# Shaping a minibinder against a DUF503 protein

The target is a DUF503 domain-containing protein from a Synergistaceae bacterium.

Target sequence: MLRNRGGETTFQLGGVPCYFGILLAELEIPWSRSLKDRRMVVRSLLEKLRKGANVTASDLGPDGAWAMVCLAVATAANDIGQVKSVLDRAEDFLDREAESLDFEMLATRRKVGSYDEFSNREN

Starting binder: MEEERERKEREIRKIFPALVTAVVDFFVQILEKNGANPEDDDEIIRRFLEVMRYALKEVIEFVNS

The two are predicted to dock like this:
């Protein structure tokens, strides 16, 4: 397959906005007695958090602690409302699961960022 | 101050891969909607790298806030 490029290709891609969001959630599992207990809860949460398009979730540790969990949820989209909605749904999901799996939500933090398409050509 | 800096670096190393994955998925969706236009590969890669550089800056700022 031959590759032929014109300058218009750069303009085409520069017209698509990129928004992204990060949610950090700190939780505690007071009934956990082992890393196996922690793993079962975290695995369940991560599988459900990851079901959305352009959504990922990760276990941030801390390592070796079986009752403490910090999770990251990340998303990207071409609409800032969609990004904010994904983070809201993730936090709401975690709040509901806290009752079901008997863990405590200790803290959350979030960041929403945007990429400025028109200034990216100067950088 | 060194313990705080090391903690922030560990947080960045854990947060950034999650963001990378989300942004990759976003660019894959753009490529799929573009259909069979492989002639744009170099520009798509360049755009992706620009977004990732910006996203890393935002993660660093977030961790330091």
């Amino acid at each position: 397959m031959l590759r032929n490029r014109g300058g218009e290709t750069t303009f085409q891609l520069g017209g698509v906005p990129c928004y992204f969001g990060i949610l950090l959630a700190e939780l505690e599992i007071p009934w956990s007695r082992s890393l196996k207990d922690r793993r079962m809860v975290v695995r369940s949460l991560l599988e459900k958090l990851r079901k959305g398009a352009n959504v990922t979730a990760s276990d941030l540790g801390p390592d070796g602690a079986w009752a403490m969990v910090c999770l990251a949820v990340a998303t990207a989209a071409n609409d800032i409302g969609q990004v904010k909605s994904v983070l809201d749904r993730a936090e709401d999901f975690l709040d509901r699961e806290a009752e079901s799996l008997d863990f405590e939500m200790l803290a959350t933090r979030r960041k929403v960022g945007s990429y400025d398409e028109f200034s990216n050509r100067e950088n | 101050m060194e313990e705080e800096r090391e903690r922030k670096e560990r947080e960045i190393r854990k947060i950034f891969p999650a963001l990378v994955t989300a942004v990759v998925d976003f660019f894959v969706q753009i490529l799929e909607k573009n259909g069979a236009n492989p002639e744009d590969d170099d520009e798509i890669i360049r755009r992706f790298l620009e977004v990732m550089r910006y996203a890393l800056k935002e993660v660093i700022e977030f961790v330091n806030s």

Every structure and binding outcome here comes from computation, not measurement.

## The two binder helices

Round 1 tries K14V/I15W/D41Q/Y54Q, and the variant is predicted to underperform the starting design. The first two changes sit in the binder's helix 1, the others in helix 2. Neither design settles convincingly on the target, so contacts offer no explanation.

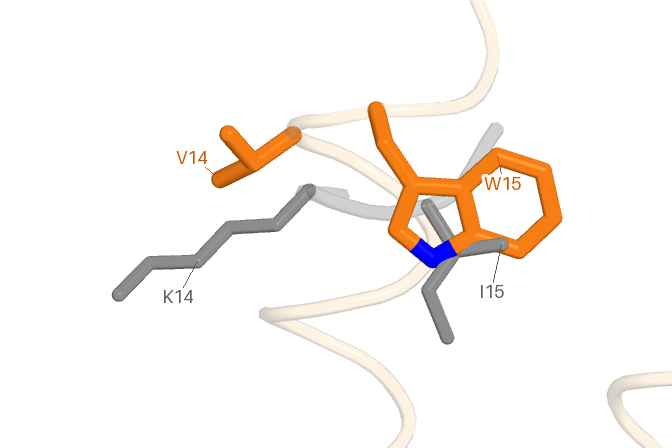
I15W and K14V, with the old binder laid onto the new pose and no target residue close enough to draw; close-ups show old side chains in gray, new ones in orange and target residues in blue. Throughout, dashed lines are the polar contacts of just the one model drawn; the description keeps to bonds found in a majority of the models.

With V23L/E50K/Y54F/F62L in round 2, the binder is expected to bind much more tightly, and it becomes the working design. A well-defined complex emerges. Leu23 rests on the target's Phe20 and Ala76, and Phe54 on its Phe20, Ser114 and Tyr115. Leu62 meets the target's Ile22, Leu24 and Lys111, with a backbone hydrogen bond to Arg109, while Lys50 only grazes its Tyr115. Burying these largely nonpolar surfaces probably helps, though no single change can take the credit.

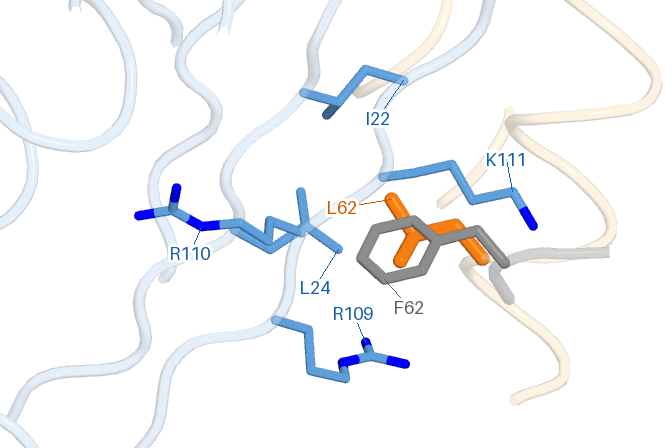
F62L beside the target's Ile22, Leu24, Arg109 and Lys111.

In round 3, the D40Y/F54D/E61Q/V63A variant shows sharply reduced predicted binding, and no longer docks reliably. Asp54 puts a charge where an aromatic ring lay against the target's Phe20 and Tyr115, and Gln61 cannot form Glu61's salt bridge to the target's Lys111. Either could matter, while the binder's Asp40 and Val63 had little contact to lose.

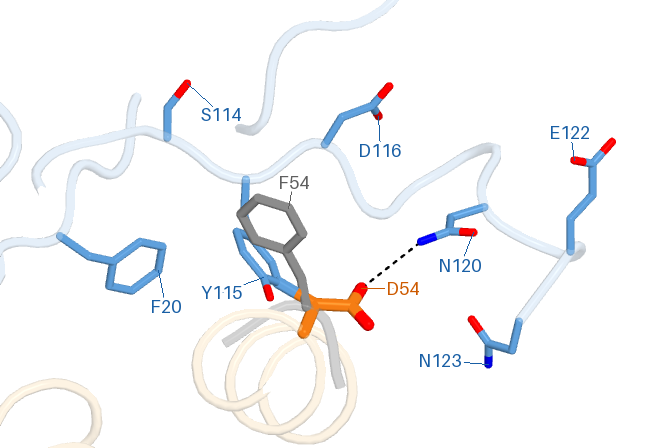
F54D near the target's Phe20, Ser114 and Tyr115.

## The face of the target's strands

Round 4, T21S/A22W/R47L/E58Y, is predicted to destabilize the complex severely, leaving no dependable pose. Ala22 sat against the target's Ala74 and Thr75, where tryptophan probably lacks room, and Thr21 touched its Thr56. The binder also gives up two salt bridges, from Arg47 to the target's Glu117 and from Glu58 to its Lys111.

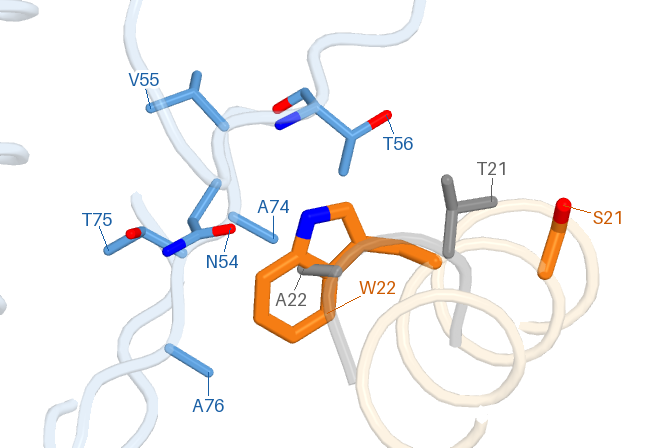
A22W and T21S by the target's Thr56, Ala74 and Thr75.

With A18I in place for round 5, the binder outperforms the working design in the prediction, and the change stays. Ala18 offered only a backbone hydrogen bond to the target's Thr56. Ile18 instead nestles among the target's Thr56, Ser58, Leu60 and Ala72, apparently filling space that a methyl group left empty. Elsewhere, the binder gains packing against the target's Gly14 and Phe20, but loses some against Ile22, along with a salt bridge to Asp63.

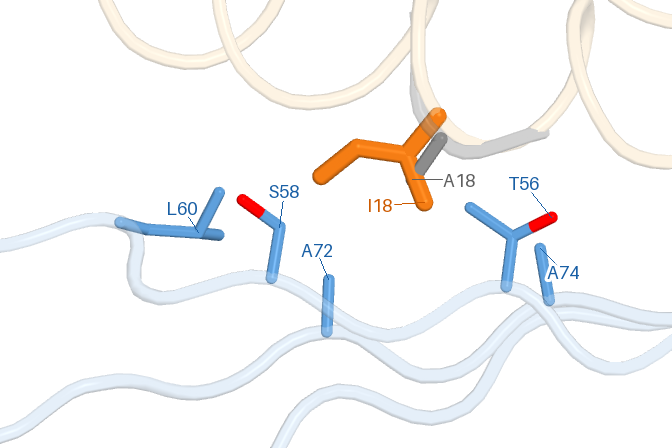
A18I among the target's Thr56, Ser58, Leu60 and Ala72.

Round 6 makes V63I, and the binder is expected to hold the target far more weakly. Val63, near the end of helix 2, brushed the target's Arg109, and Ile63 brushes both that residue and Leu24. The binder's Ile18 also shifts its packing toward the target's Val73 and Ala74. These small differences do not explain so large a drop.

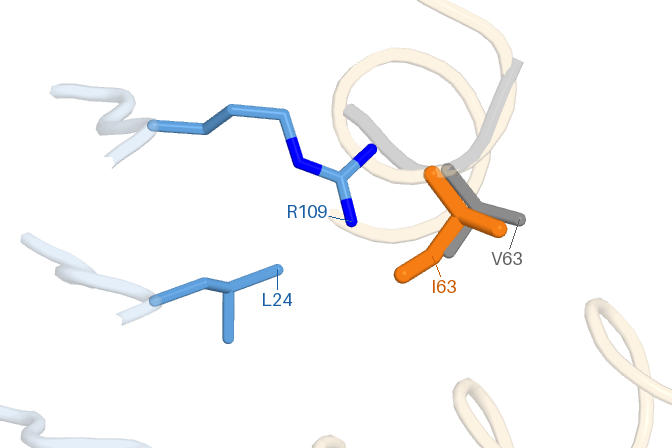
V63I near the target's Leu24 and Arg109.

The I15V/Q29K/N34K/K57R variant of round 7 shows improved computed binding and becomes the working design. Val15 keeps Ile15's contacts with the target's Ile22 and Leu24 but no longer reaches Leu60. Lys29 preserves a hydrogen bond to the target's Asn54, while Lys34 and Arg57 make only glancing contacts. The binder's Glu11 gains a salt bridge to the target's Arg109, and Leu62 regains packing on Ile22 while losing its backbone hydrogen bond. The benefit cannot be traced to one change.

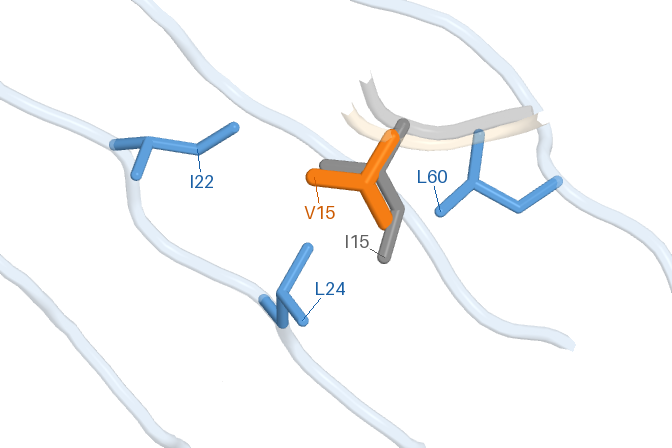
I15V beside the target's Ile22, Leu24 and Leu60.

Round 8 brings I18F/K29M/I30V/E58D, which greatly destabilizes the modelled complex and leaves its pose uncertain. Phenylalanine may be too bulky for the site Ile18 fills, and methionine gives up Lys29's hydrogen bonding ability. Val30 and Asp58 are shorter than their predecessors, which reached the target's Leu13 and Val16, and its Phe20 and Lys111, respectively.

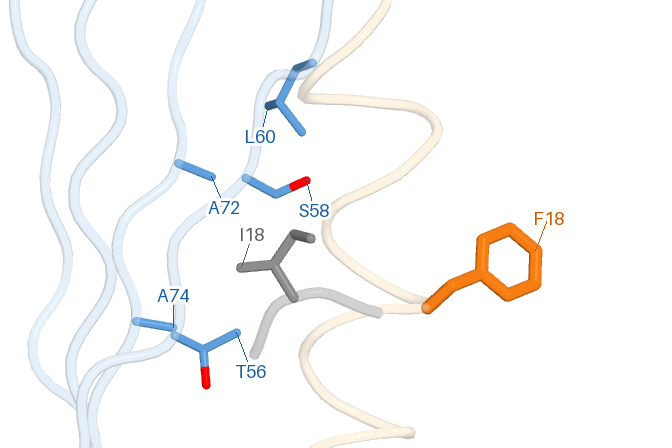
I18F laid onto the earlier pose, among the target's Thr56, Ser58, Leu60 and Ala72.

## The target's loops and Phe20

With E11D/K14M/V51I/V63E in round 9, the binder is predicted to fall far behind the working design. Asp11 loses the salt bridge to the target's Arg109, although Glu63 forms one. Met14 still touches the target's Leu60 but drops Lys14's hydrogen bond to its backbone. Ile51 leaves the target's Phe11 and Phe20 for Cys18 and Tyr115, and other helix 2 contacts with the target's Leu13 and Gly14 disappear. The new salt bridge seems unable to offset these losses.

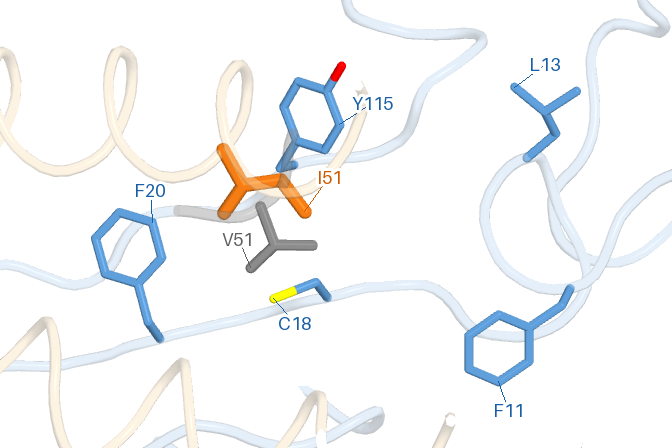
V51I among the target's Phe11, Cys18, Phe20 and Tyr115.

Round 10 tests L23Q/F26Y/F54L/E61R, and the binder is expected to bind much less avidly, with no convincing pose. Phe26 lay among the target's Leu13, Cys18, Ala76, Ala77 and Asn78, where an added hydroxyl may be hard to accommodate. Gln23 and Leu54 offer the target's Phe20 less nonpolar surface, and Arg61 turns attraction to its Lys111 into likely repulsion.

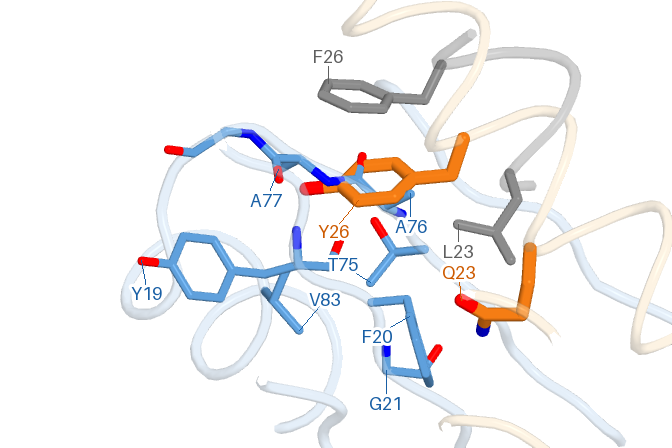
F26Y and L23Q laid onto the earlier pose, near the target's Phe20, Ala76, Ala77 and Asn78.

In round 11, the A22S/L23F/F26W/R47V variant shows a steep fall in predicted binding, and its placement is unclear. Larger rings at binder positions 23 and 26 could crowd the target's Phe20 and Ala76, while Ser22 adds a polar group against its Ala74. The binder's Arg47 was only skimming the target, making it a less likely cause.

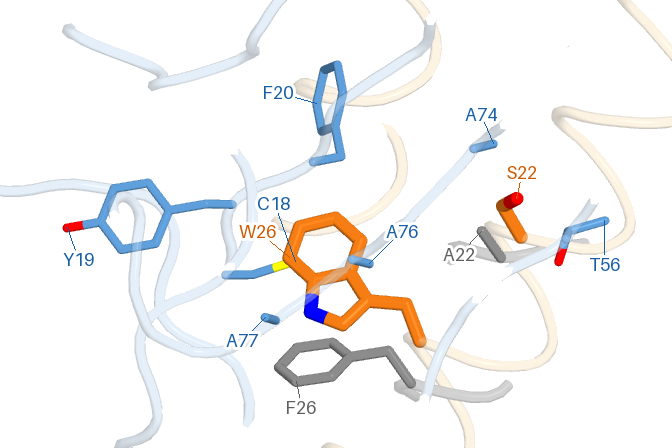
F26W and A22S laid onto the earlier pose, by the target's Cys18, Phe20, Ala74 and Ala76.

## Around the target's Thr56 and Lys111

T21D, alone in round 12, is predicted to destabilize the complex drastically, and no reliable pose remains. The binder's Thr21 packed against the target's Thr56. Aspartate lacks threonine's methyl group and carries a charge that is probably costly to shield from water here.

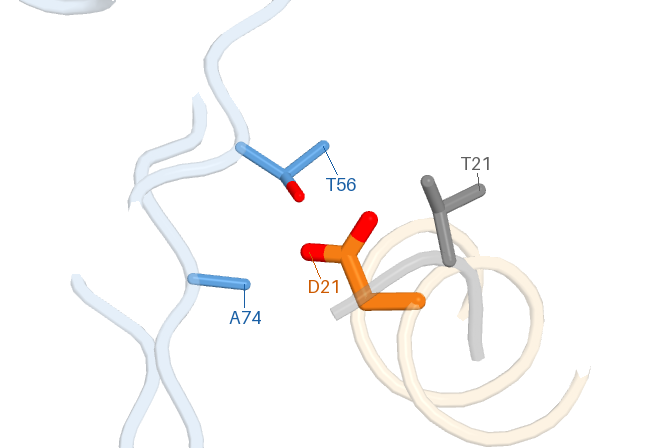
T21D laid onto the earlier pose, next to the target's Thr56 and Ala74.

With E61P in round 13, the binder is computed to underperform the working design. Pro61 has no lasting contact in place of the salt bridge to the target's Lys111, and proline may distort the end of helix 2. Contacts also rearrange along helix 1, where Glu11 loses its bridge to the target's Arg109 and Lys14 gains one to Asp63.

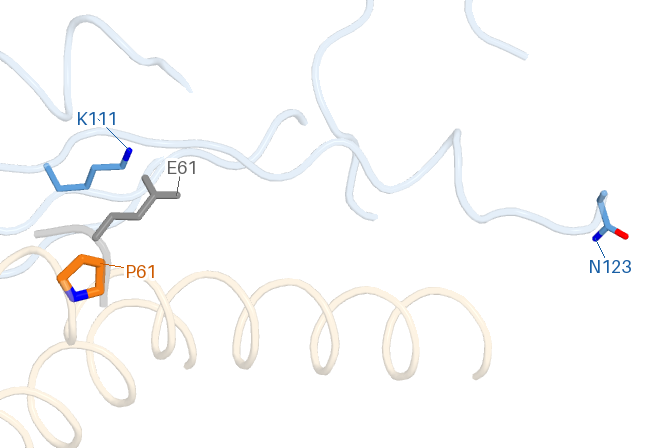
E61P near the target's Lys111 and Asn123.

Round 14 introduces L19I/L23M/I30M/E58R, and the binder is expected to grip far less well, without a settled pose. The first three changes stay hydrophobic but reshape side chains that touched the target's Phe20, Leu13 and Val16. Arg58 replaces a salt bridge to the target's Lys111 with a like charge, a plausible but unisolated cause.

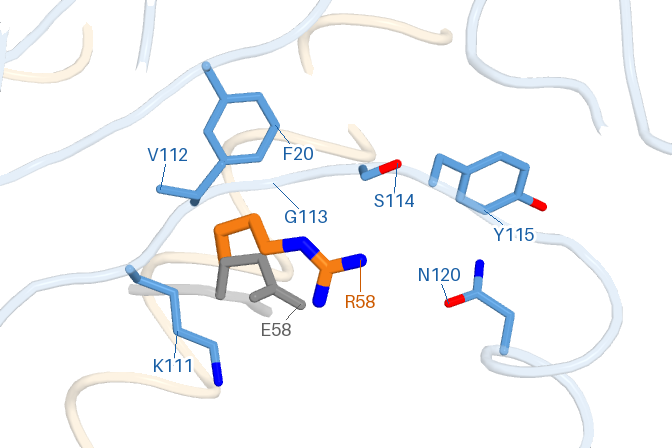
E58R laid onto the earlier pose, beside the target's Phe20 and Lys111.

## The target's Phe20 and neighboring strands

The A55V variant in round 15 shows greatly reduced modelled binding. Ala55 touched the target's Phe20, yet the larger Val55 makes no consistent contact. The binder's Leu23, Ile30 and Phe48 also lose contacts with the target's Phe20, Val16 and Leu13, respectively. This suggests that the branched side chain pushes the helices out of position.

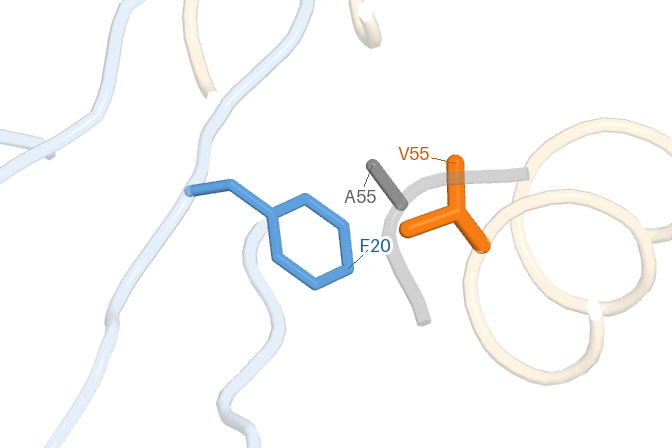
A55V next to the target's Phe20.

Round 16, A22S/L23Q/D25Q/L62Q, is predicted to destabilize the complex badly, leaving the pose unresolved. Three nonpolar side chains turn polar, including Leu62, which lay across the target's Ile22, Leu24 and Arg109 to Lys111. Weaker hydrophobic packing is the likeliest reason, since the binder's Asp25 scarcely reached the target's Thr56.

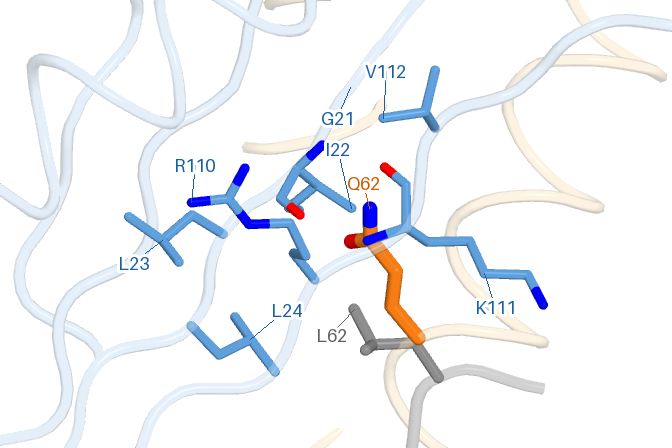
L62Q laid onto the earlier pose, by the target's Ile22, Leu24 and Lys111.

## What the target wants

The best design comes from round 7 and carries V23L/E50K/Y54F/F62L, A18I and I15V/Q29K/N34K/K57R. It is predicted to bind far better than the starting design, with a well-defined interface.

Final binder: MEEERERKEREIRKVFPILVTALVDFFVKILEKKGANPEDDDEIIRRFLKVMRFALREVIELVNS

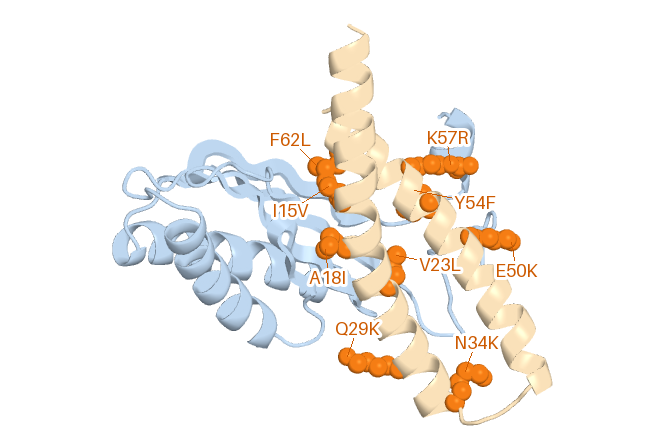
The final complex, with the target pale blue, the binder pale orange and side chains that differ from the start as orange spheres.

The predictions favor closely fitted hydrophobic side chains across the target's strands. The binder's Leu19, Leu23, Val51, Phe54 and Ala55 surround the target's Phe20, while Val15 and Leu62 cover its Ile22 and Leu24. Binder Phe26 and Ile30 reach the loop containing the target's Leu13. Single changes give the clearest preferences in the binder: isoleucine over alanine at 18, threonine over aspartate at 21, alanine over valine at 55, glutamate over proline at 61 and valine over isoleucine at 63.

Around that core, the favored design pairs Glu58 and Glu61 with the target's Lys111, and Glu11 with its Arg109. The predictions argue against extra bulk at binder positions 22 and 26, polar replacements at 23, 54 and 62, and positive charges facing the target's Lys111, although those warnings all rest on changes made in groups.